# Mutating an antibody Fv against DNA-3-methyladenine glycosylase II

The target, DNA-3-methyladenine glycosylase II from Bacillota: MYFQYGEKEVAYLKSRDHDLAKVIDRLGHLDRPVNHDLFSALVYHMIGQQISAKAHHTIWQRMNNVLGNIDAKSLLEAGREQIQSFGLTFRKTDHILNLAQKVNDHEIQLEAFPYQSDEVIIQTLTALPGIGIWTAQMLLLHGLERKDVLSYHDLAILRGMRLVYQCPKIDKPQFDKYRARLSPYGSVASIYFWAVASENKGK

The starting antibody Fv: VH: QVQLVQSGAEVKKPGASVKVSCKASGYTFTDYNINWVRQAPGQGLEWIGVIDPKLGKTWLDQKFKDRVTITVDKSTSTAYMELSSLRSEDTAVYYCARSNPETMAMDYWGQGTLVTVSS VL: EIVLTQSPATLSLSPGERATLSCRASESLSVLDTHMLNWFQQKPGQPPKLLIHAWSTLESGVPSRFSGSGSGTDFTLTISSLEPEDFAVYFCQQYLKLPFTFGGGTKVEIK

Predicted starting complex, target first:
Amino acid sequence: MYFQYGEKEVAYLKSRDHDLAKVIDRLGHLDRPVNHDLFSALVYHMIGQQISAKAHHTIWQRMNNVLGNIDAKSLLEAGREQIQSFGLTFRKTDHILNLAQKVNDHEIQLEAFPYQSDEVIIQTLTALPGIGIWTAQMLLLHGLERKDVLSYHDLAILRGMRLVYQCPKIDKPQFDKYRARLSPYGSVASIYFWAVASENKGK
Amino acid sequence: QVQLVQSGAEVKKPGASVKVSCKASGYTFTDYNINWVRQAPGQGLEWIGVIDPKLGKTWLDQKFKDRVTITVDKSTSTAYMELSSLRSEDTAVYYCARSNPETMAMDYWGQGTLVTVSS
Amino acid sequence: EIVLTQSPATLSLSPGERATLSCRASESLSVLDTHMLNWFQQKPGQPPKLLIHAWSTLESGVPSRFSGSGSGTDFTLTISSLEPEDFAVYFCQQYLKLPFTFGGGTKVEIK
């Protein structure tokens, strides 16, 4: 599954932002993978916190190979030692198991998220240990396909923006100006900023 | 010119079922959720549930979940709500309303469908 | 489920007067720097019309005489100077938690 967007979103962004328009024309349509299984998607992004993309995918592959489906029940059955052994710290393991317990006990109803505002979802998730604003925003984009996600807390987004706009740094007021310009299609803009950052690793 | 056009009024006996349609036009059908809300005569508004037409997933108020089915037909941009085991207190105007999935704002409403349940 | 209590039930006023409508929630509707409350207007024989979302943001095409305010559990819809077309029933609605719920309404009628 890929983040769904088309000519409507592209035409809007190009009309609002000349620098991003050049990037969109050069790169064409981008296939950004998404995962509509919200529990699995949330765990995926929790694992990815503060590790390399390579380490992230290695751990994720190990988990899938051993557990099969990644759901609250399978994680609780596997237990602390098994989950840590995939390459996680005990602290990250404990945070993932806390989430699994709350989902299993219906204290958090992920199935309701498609019908809740972004603000409510962020507040719900960031109240949990080990889930910050970046992880919540990644779920909004990659799990729920929300249209207007452009995260100031994503270093690859900031790097992509610096490259696109040819500026040495982007502070919060400047970032907010770009976000307002690109709204309501901040998520599509994010996909292109990520692609630019990926092309220019080490810059 | 977003428009939601609902099926016509229905008169039903207790125990029967009713299926109300809501045809959308003027926007990309799968970009917005469809809510169902009812209003008994002289009464306030009661939210029934919502469907995401892209995925076909629903969330229903618990008091309705055994009697209500909400569906969509993407090819005709039409949402449906079926209410079964009708009783006199189900007499109401039934509305469909689209909502923005990010803000939950119900910005456009159908004209309403009167369902009358009489013994 | 979140209960919304509107008061007064009926507000009898003349054109040109200021209307103040109250909505009280059974729990706080605050999330970050916003509040999960909408206001609707309904005229006889018509569907509800969204006036205000996110407690204070006017919908496009809604006259500036309408304003929303409040925080936490207490919210107000204000009509600064009533026009003839403003005589209607007004509903508040919360979208913090599912199921979404509406207040019982305030009827604004001509004195």

H: and L: mark the antibody's heavy and light chains, each numbered sequentially, and unprefixed residues belong to the target. All structures and binding changes here come from computer predictions, with nothing measured experimentally.

The site centers on a loop running from Pro114 to Ser117, where H:Asn33, H:Val50, H:Asp52, H:Trp59, H:Met104 and L:Leu98 surround Tyr115. CDR-L1 lies against the following helix at Glu119, Val120 and Gln123, while CDR-H3 reaches a second loop at Arg146 and Lys147. Each candidate is compared with the parent sequence, the best design so far.

## H:D31E, H:E102D and L:L96W

Predicted affinity is much lower, and no reliable binding pose emerges. In the parent, H:Asp31 forms a salt bridge with Lys8, and H:Glu102 packs against and hydrogen-bonds with Asp118 and Lys147. Both mutations keep the charge but alter its reach, while tryptophan adds bulk near Gln116 and Val120.

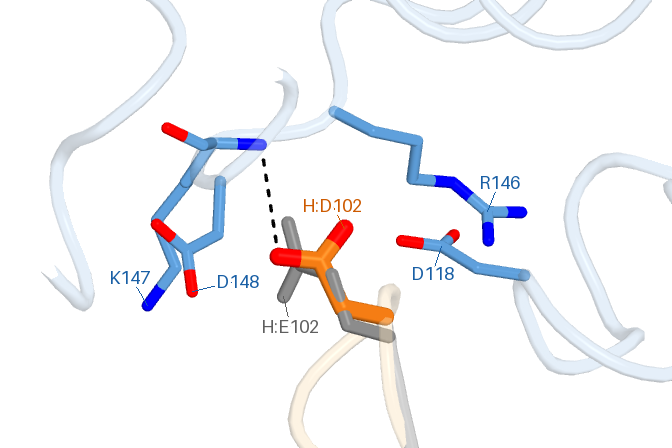
H:E102D near Asp118, Arg146 and Lys147, with the old side chain gray, the new one orange and the target blue. Only one of the repeated predictions is pictured each time, with dashes for its possible hydrogen bonds; the text counts only contacts that most of the models share.

## H:N33I, L:L32R and L:L98Y

This candidate is a far poorer predicted binder, with no dependable pose. Arginine might seem to suit Glu119, which L:Leu32 touches, but it arrives with two changes beside Tyr115. A branched isoleucine and a larger tyrosine could crowd that ring.

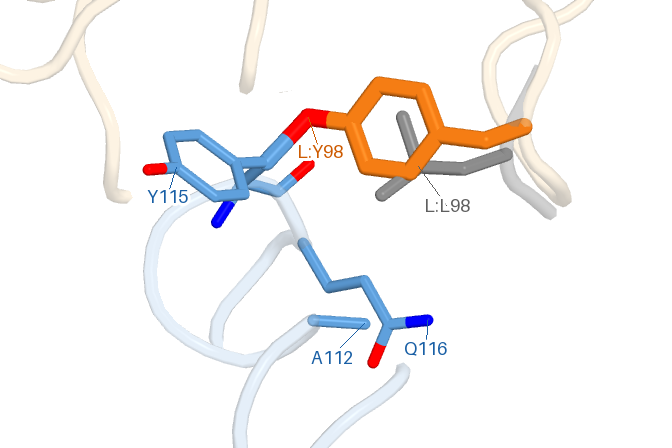
L:L98Y with Ala112, Tyr115 and Gln116.

## H:T28V, H:D52F and L:V31L

Predicted affinity falls sharply. H:Phe52 only grazes Tyr115 and Leu144, whereas aspartate packed against the tyrosine. L:Leu31 retains Val120 and Gln123, but both it and L:Leu32 lose Glu119. H:Val28 stays marginal near Lys8. Larger hydrophobic side chains apparently fit less closely here.

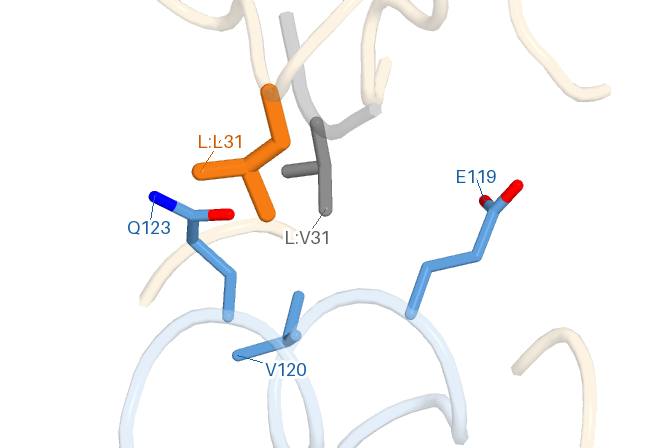
L:V31L with Glu119, Val120 and Gln123.

## H:D52F, H:M104Y and L:L98V

The result is a much poorer predicted binder that cannot be placed with confidence. All three original residues contact Tyr115, and the flexible H:Met104 also follows Gln116 and Ser117. Two rigid rings and a shorter valine may distort this shared pocket.

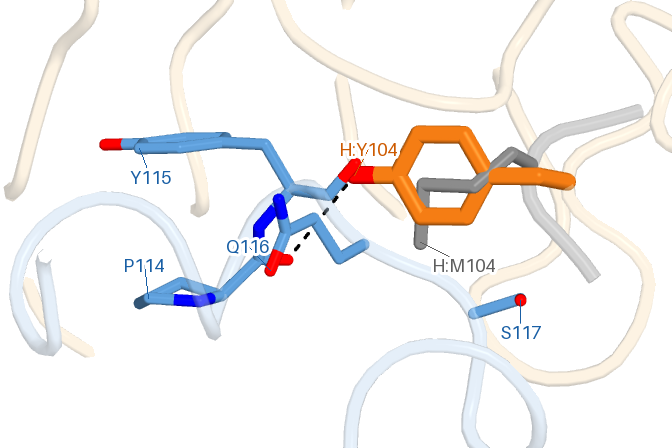
H:M104Y beside the loop from Pro114 to Ser117.

## L:V31T, L:Y95R and L:L98I

Predicted affinity is far lower, and the pose is uncertain. Threonine puts a hydroxyl where valine met Val120, arginine replaces the ring against Ser117, and isoleucine moves a branch beside Ala112 and Tyr115. Any of these could spoil the packing.

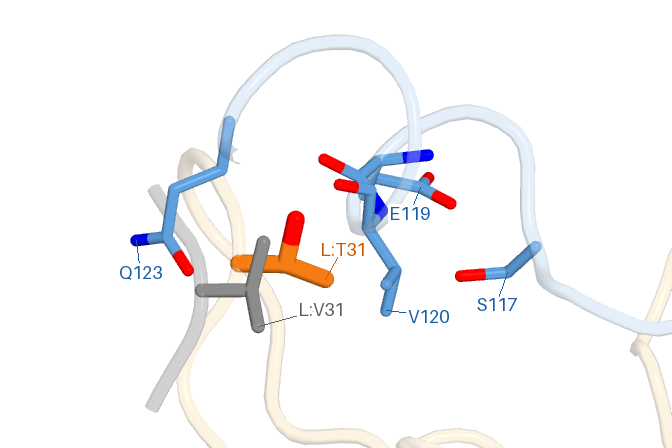
L:V31T with Glu119, Val120 and Gln123.

## H:E102L, L:L32S and L:L98W

This combination binds much more weakly in the prediction, without a credible pose. Leucine removes an acid beside the basic Arg146 and Lys147, serine offers Glu119 less surface, and tryptophan needs more room near Tyr115.

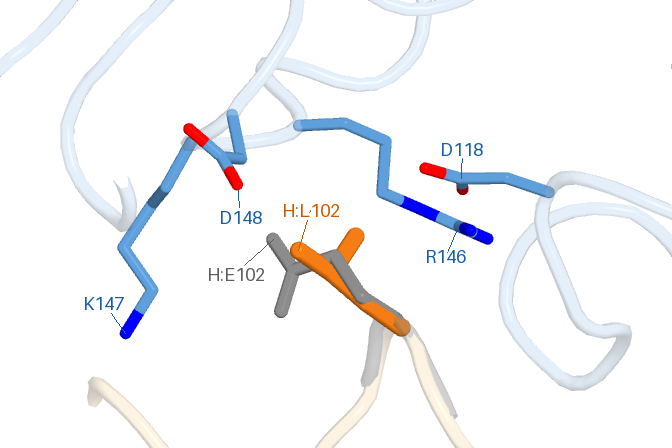
H:E102L with Asp118, Arg146 and Lys147.

## H:N33D, H:D52S and H:P101L

Predicted affinity drops steeply, and no clear complex forms. Two mutations shift a negative charge around Tyr115. The third replaces a proline whose backbone hydrogen-bonds to Arg146 and whose ring may help hold CDR-H3 in shape.

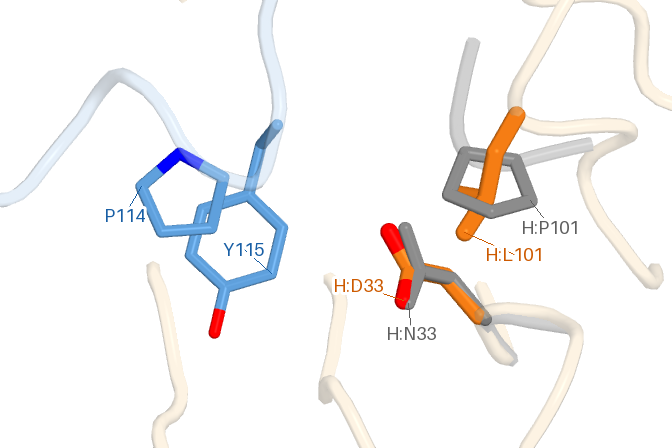
H:P101L and H:N33D with Pro114 and Tyr115.

## H:D52H, H:T58V and L:L32S

Predicted affinity is about unchanged, so the parent sequence stays. H:His52 packs against Pro114 as well as Tyr115, and H:Val58 keeps the hydrogen bond to Tyr115, which uses its backbone. H:Asn33 gains a bond to the Pro114 backbone, and H:Asp31 reaches Lys147. L:Ser32 gives up Glu119, perhaps offsetting these gains.

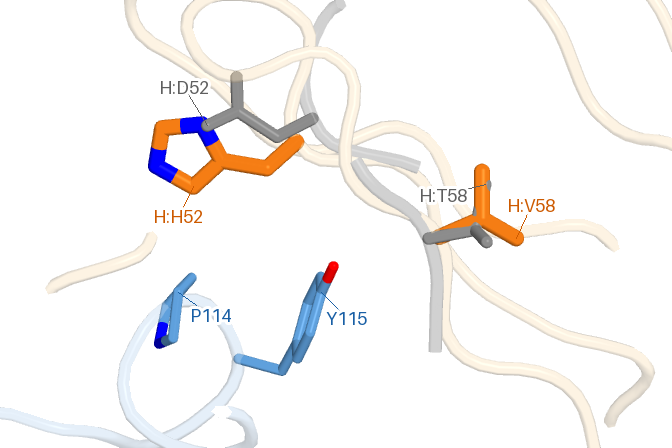
H:D52H and H:T58V with Pro114 and Tyr115.

## H:W59V, L:V31W and L:L32T

The candidate is a far poorer predicted binder and has no trustworthy pose. Valine probably cannot cover Ala112 and Tyr115 as H:Trp59 does, while tryptophan may be too large for L:Val31's place on the helix. Threonine also shortens the side chain facing Glu119.

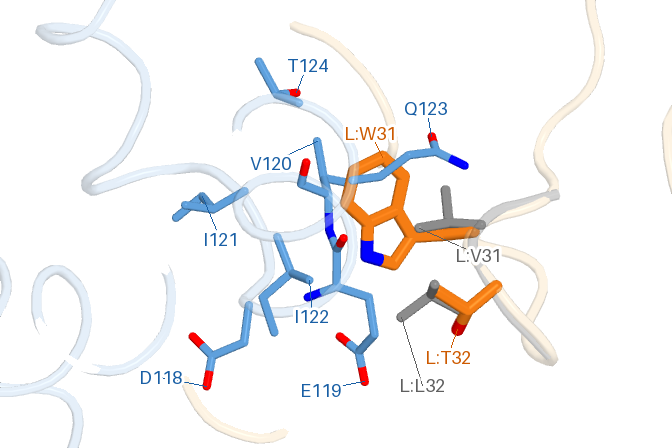
L:V31W and L:L32T along residues Asp118 to Thr124.

## H:N33D, H:E102I and L:L32A

Predicted affinity is roughly level, and the parent sequence is kept. The antibody, however, docks differently: H:Asp33 forms a salt bridge with Arg91, H:Ile102 packs against Gln50, and L:Ala32 meets Lys54. The tie therefore does not show that the original site tolerates these mutations.

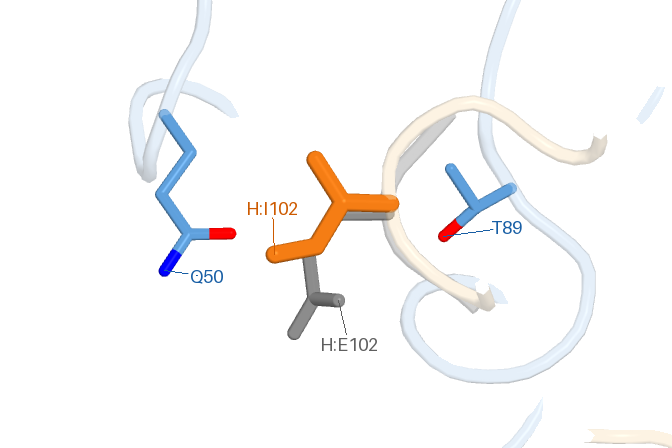
H:E102I with Gln50 and Thr89.

## H:P101L, H:E102Y and L:L96F

Much lower predicted affinity comes with an unresolved pose. The CDR-H3 segment that bonds to Asp118, Arg146 and Lys147 loses both its proline and its charge. Phenylalanine adds bulk near Val120, so the cause cannot be assigned to one chain.

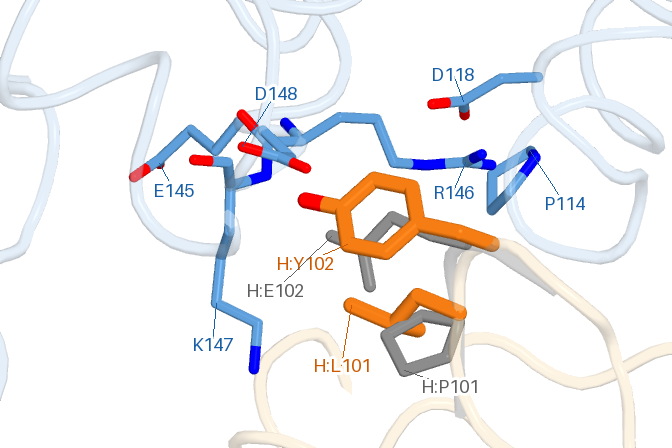
H:E102Y and H:P101L with Asp118, Arg146 and Lys147.

## H:L55H, H:T58S and H:M104Q

This candidate is a far better predicted binder and becomes the parent sequence. H:His55 keeps leucine's packing against His36 and adds a hydrogen bond. H:Gln104, similar in length to methionine, still lies along Tyr115, Gln116 and Ser117. H:Ser58 loses the backbone bond to Tyr115.

Elsewhere, H:Asn33 bonds to the Pro114 backbone, H:Pro101 packs against Arg146, and H:Asp31 trades Lys8 for Lys147. Polar groups that preserve packing plausibly suit this site, although no mutation is tested alone.

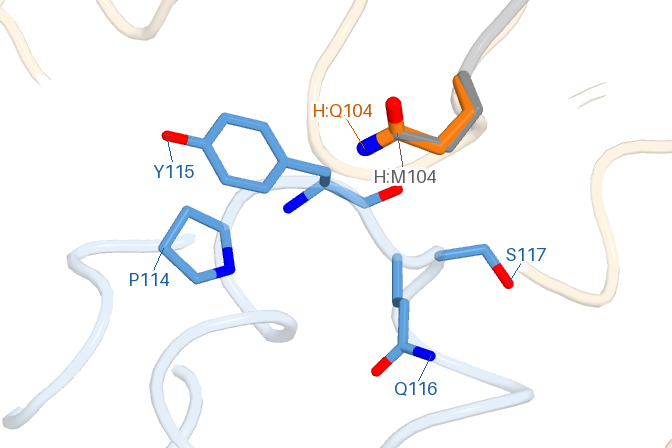
H:M104Q beside the loop from Pro114 to Ser117.

## H:N33F, H:P101R and L:L96V

Predicted affinity is lower than the new parent's. H:Phe33 packs against Pro114 and Tyr115 but cannot supply asparagine's hydrogen bond. H:Arg101 loses proline's bond and packing with Arg146, possibly through charge repulsion, and H:Asp31 loses its salt bridge with Lys147. L:Val96 remains peripheral.

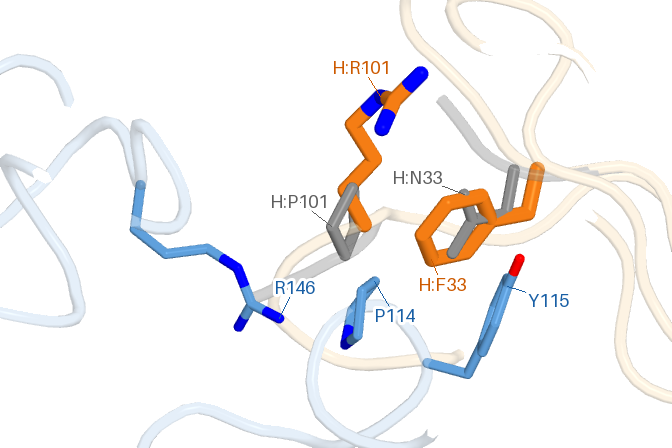
H:P101R and H:N33F with Pro114, Tyr115 and Arg146.

## H:N33F, H:W59H and L:T34Y

These mutations give a much poorer predicted binder. H:Phe33 again forfeits the bond to Pro114, and the smaller H:His59 keeps Tyr115 but loses Ala112. H:Asp52 comes off Tyr115, and H:Asp31 returns from Lys147 to Lys8. L:Tyr34 simply meets Glu119, as threonine did.

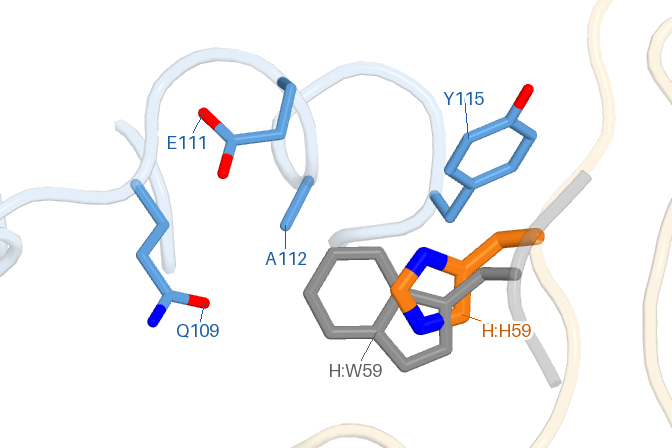
H:W59H with Ala112 and Tyr115.

## H:W59F, L:V31F and L:L98N

Predicted affinity declines greatly. H:Phe59 preserves the contacts with Ala112 and Tyr115, but L:Phe31 loses Val120, L:Leu32 leaves Glu119, and L:Asn98 only brushes Tyr115. Weaker light-chain packing is a likely contributor.

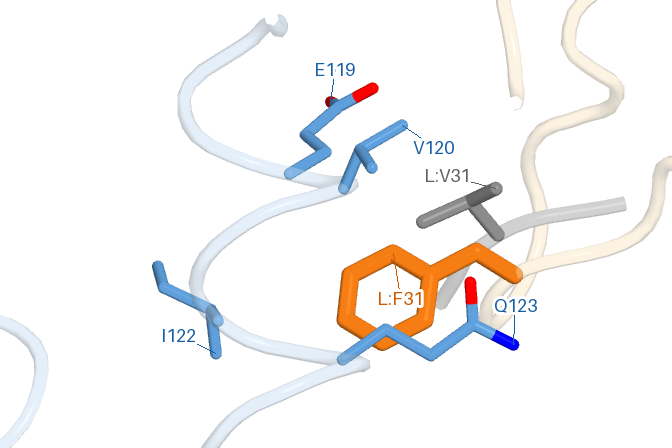
L:V31F with Glu119, Val120 and Gln123.

## H:K54R, L:S30I and L:L96K

Predicted affinity is higher, and all three mutations are kept. Each sits at the rim: H:Arg54 grazes Leu144 and Glu145, L:Ile30 Gln123, and L:Lys96 Val120. Their own contacts explain little. However, H:Gln104 gains a hydrogen bond to the Pro114 backbone, L:Leu32 packs against Gln123, and L:Met36 reaches Glu119, suggesting that the existing interface settles more closely.

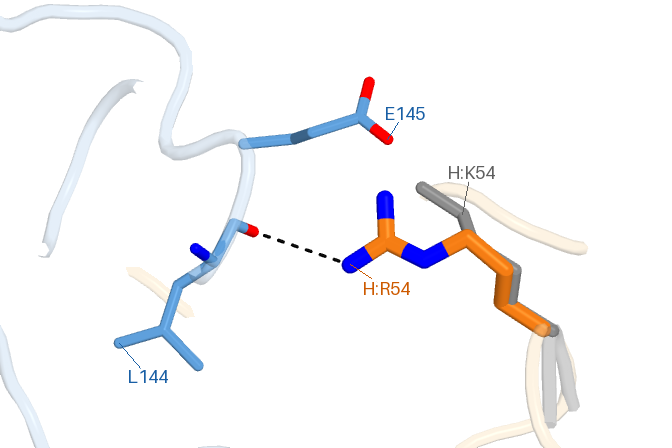
H:K54R with Leu144 and Glu145.

## The resulting design

The best design overall carries H:K54R, H:L55H, H:T58S, H:M104Q, L:S30I and L:L96K. It is a far better predicted binder than the start, with a confidently modelled interface.

Its sequence: VH: QVQLVQSGAEVKKPGASVKVSCKASGYTFTDYNINWVRQAPGQGLEWIGVIDPRHGKSWLDQKFKDRVTITVDKSTSTAYMELSSLRSEDTAVYYCARSNPETQAMDYWGQGTLVTVSS VL: EIVLTQSPATLSLSPGERATLSCRASESLIVLDTHMLNWFQQKPGQPPKLLIHAWSTLESGVPSRFSGSGSGTDFTLTISSLEPEDFAVYFCQQYKKLPFTFGGGTKVEIK

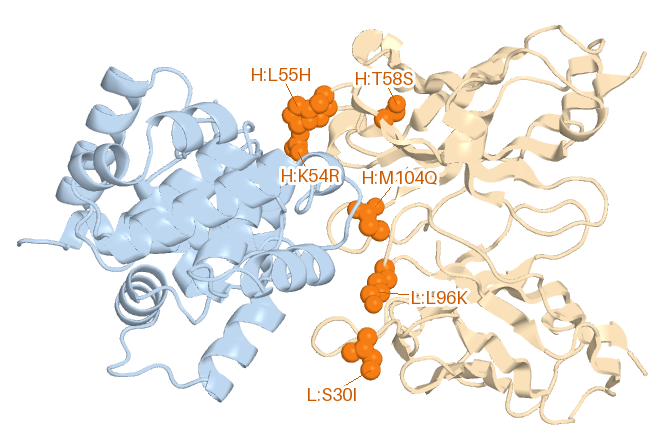
The whole complex, with the target pale blue, the antibody pale orange and the mutated side chains as orange spheres.

## What the target wants from a binder

The predictions favor enclosing Tyr115 with close packing from H:Val50, H:Asp52, a broad ring at H:Trp59 and an aliphatic L:Leu98. The surrounding loop suits amides: H:Asn33 and H:Gln104 both bond to its backbone. Histidine at H:55 offers His36 both packing and a hydrogen bond.

At Arg146 and Lys147, the favored arrangement is H:Pro101 with the acidic H:Glu102 and H:Asp31. The helix suits a compact L:Val31, flanked by L:Leu32 and L:Met36. The rim accommodates basic side chains at H:54 and L:96.

The predictions argue against phenylalanine at H:33 or H:52, and against replacing H:Trp59, H:Pro101, L:Val31 or L:Leu98, since every candidate that does so fares worse. No replacement of H:Glu102 keeps a confident pose at this site. Because the mutations come in groups, these patterns are inferences about individual positions.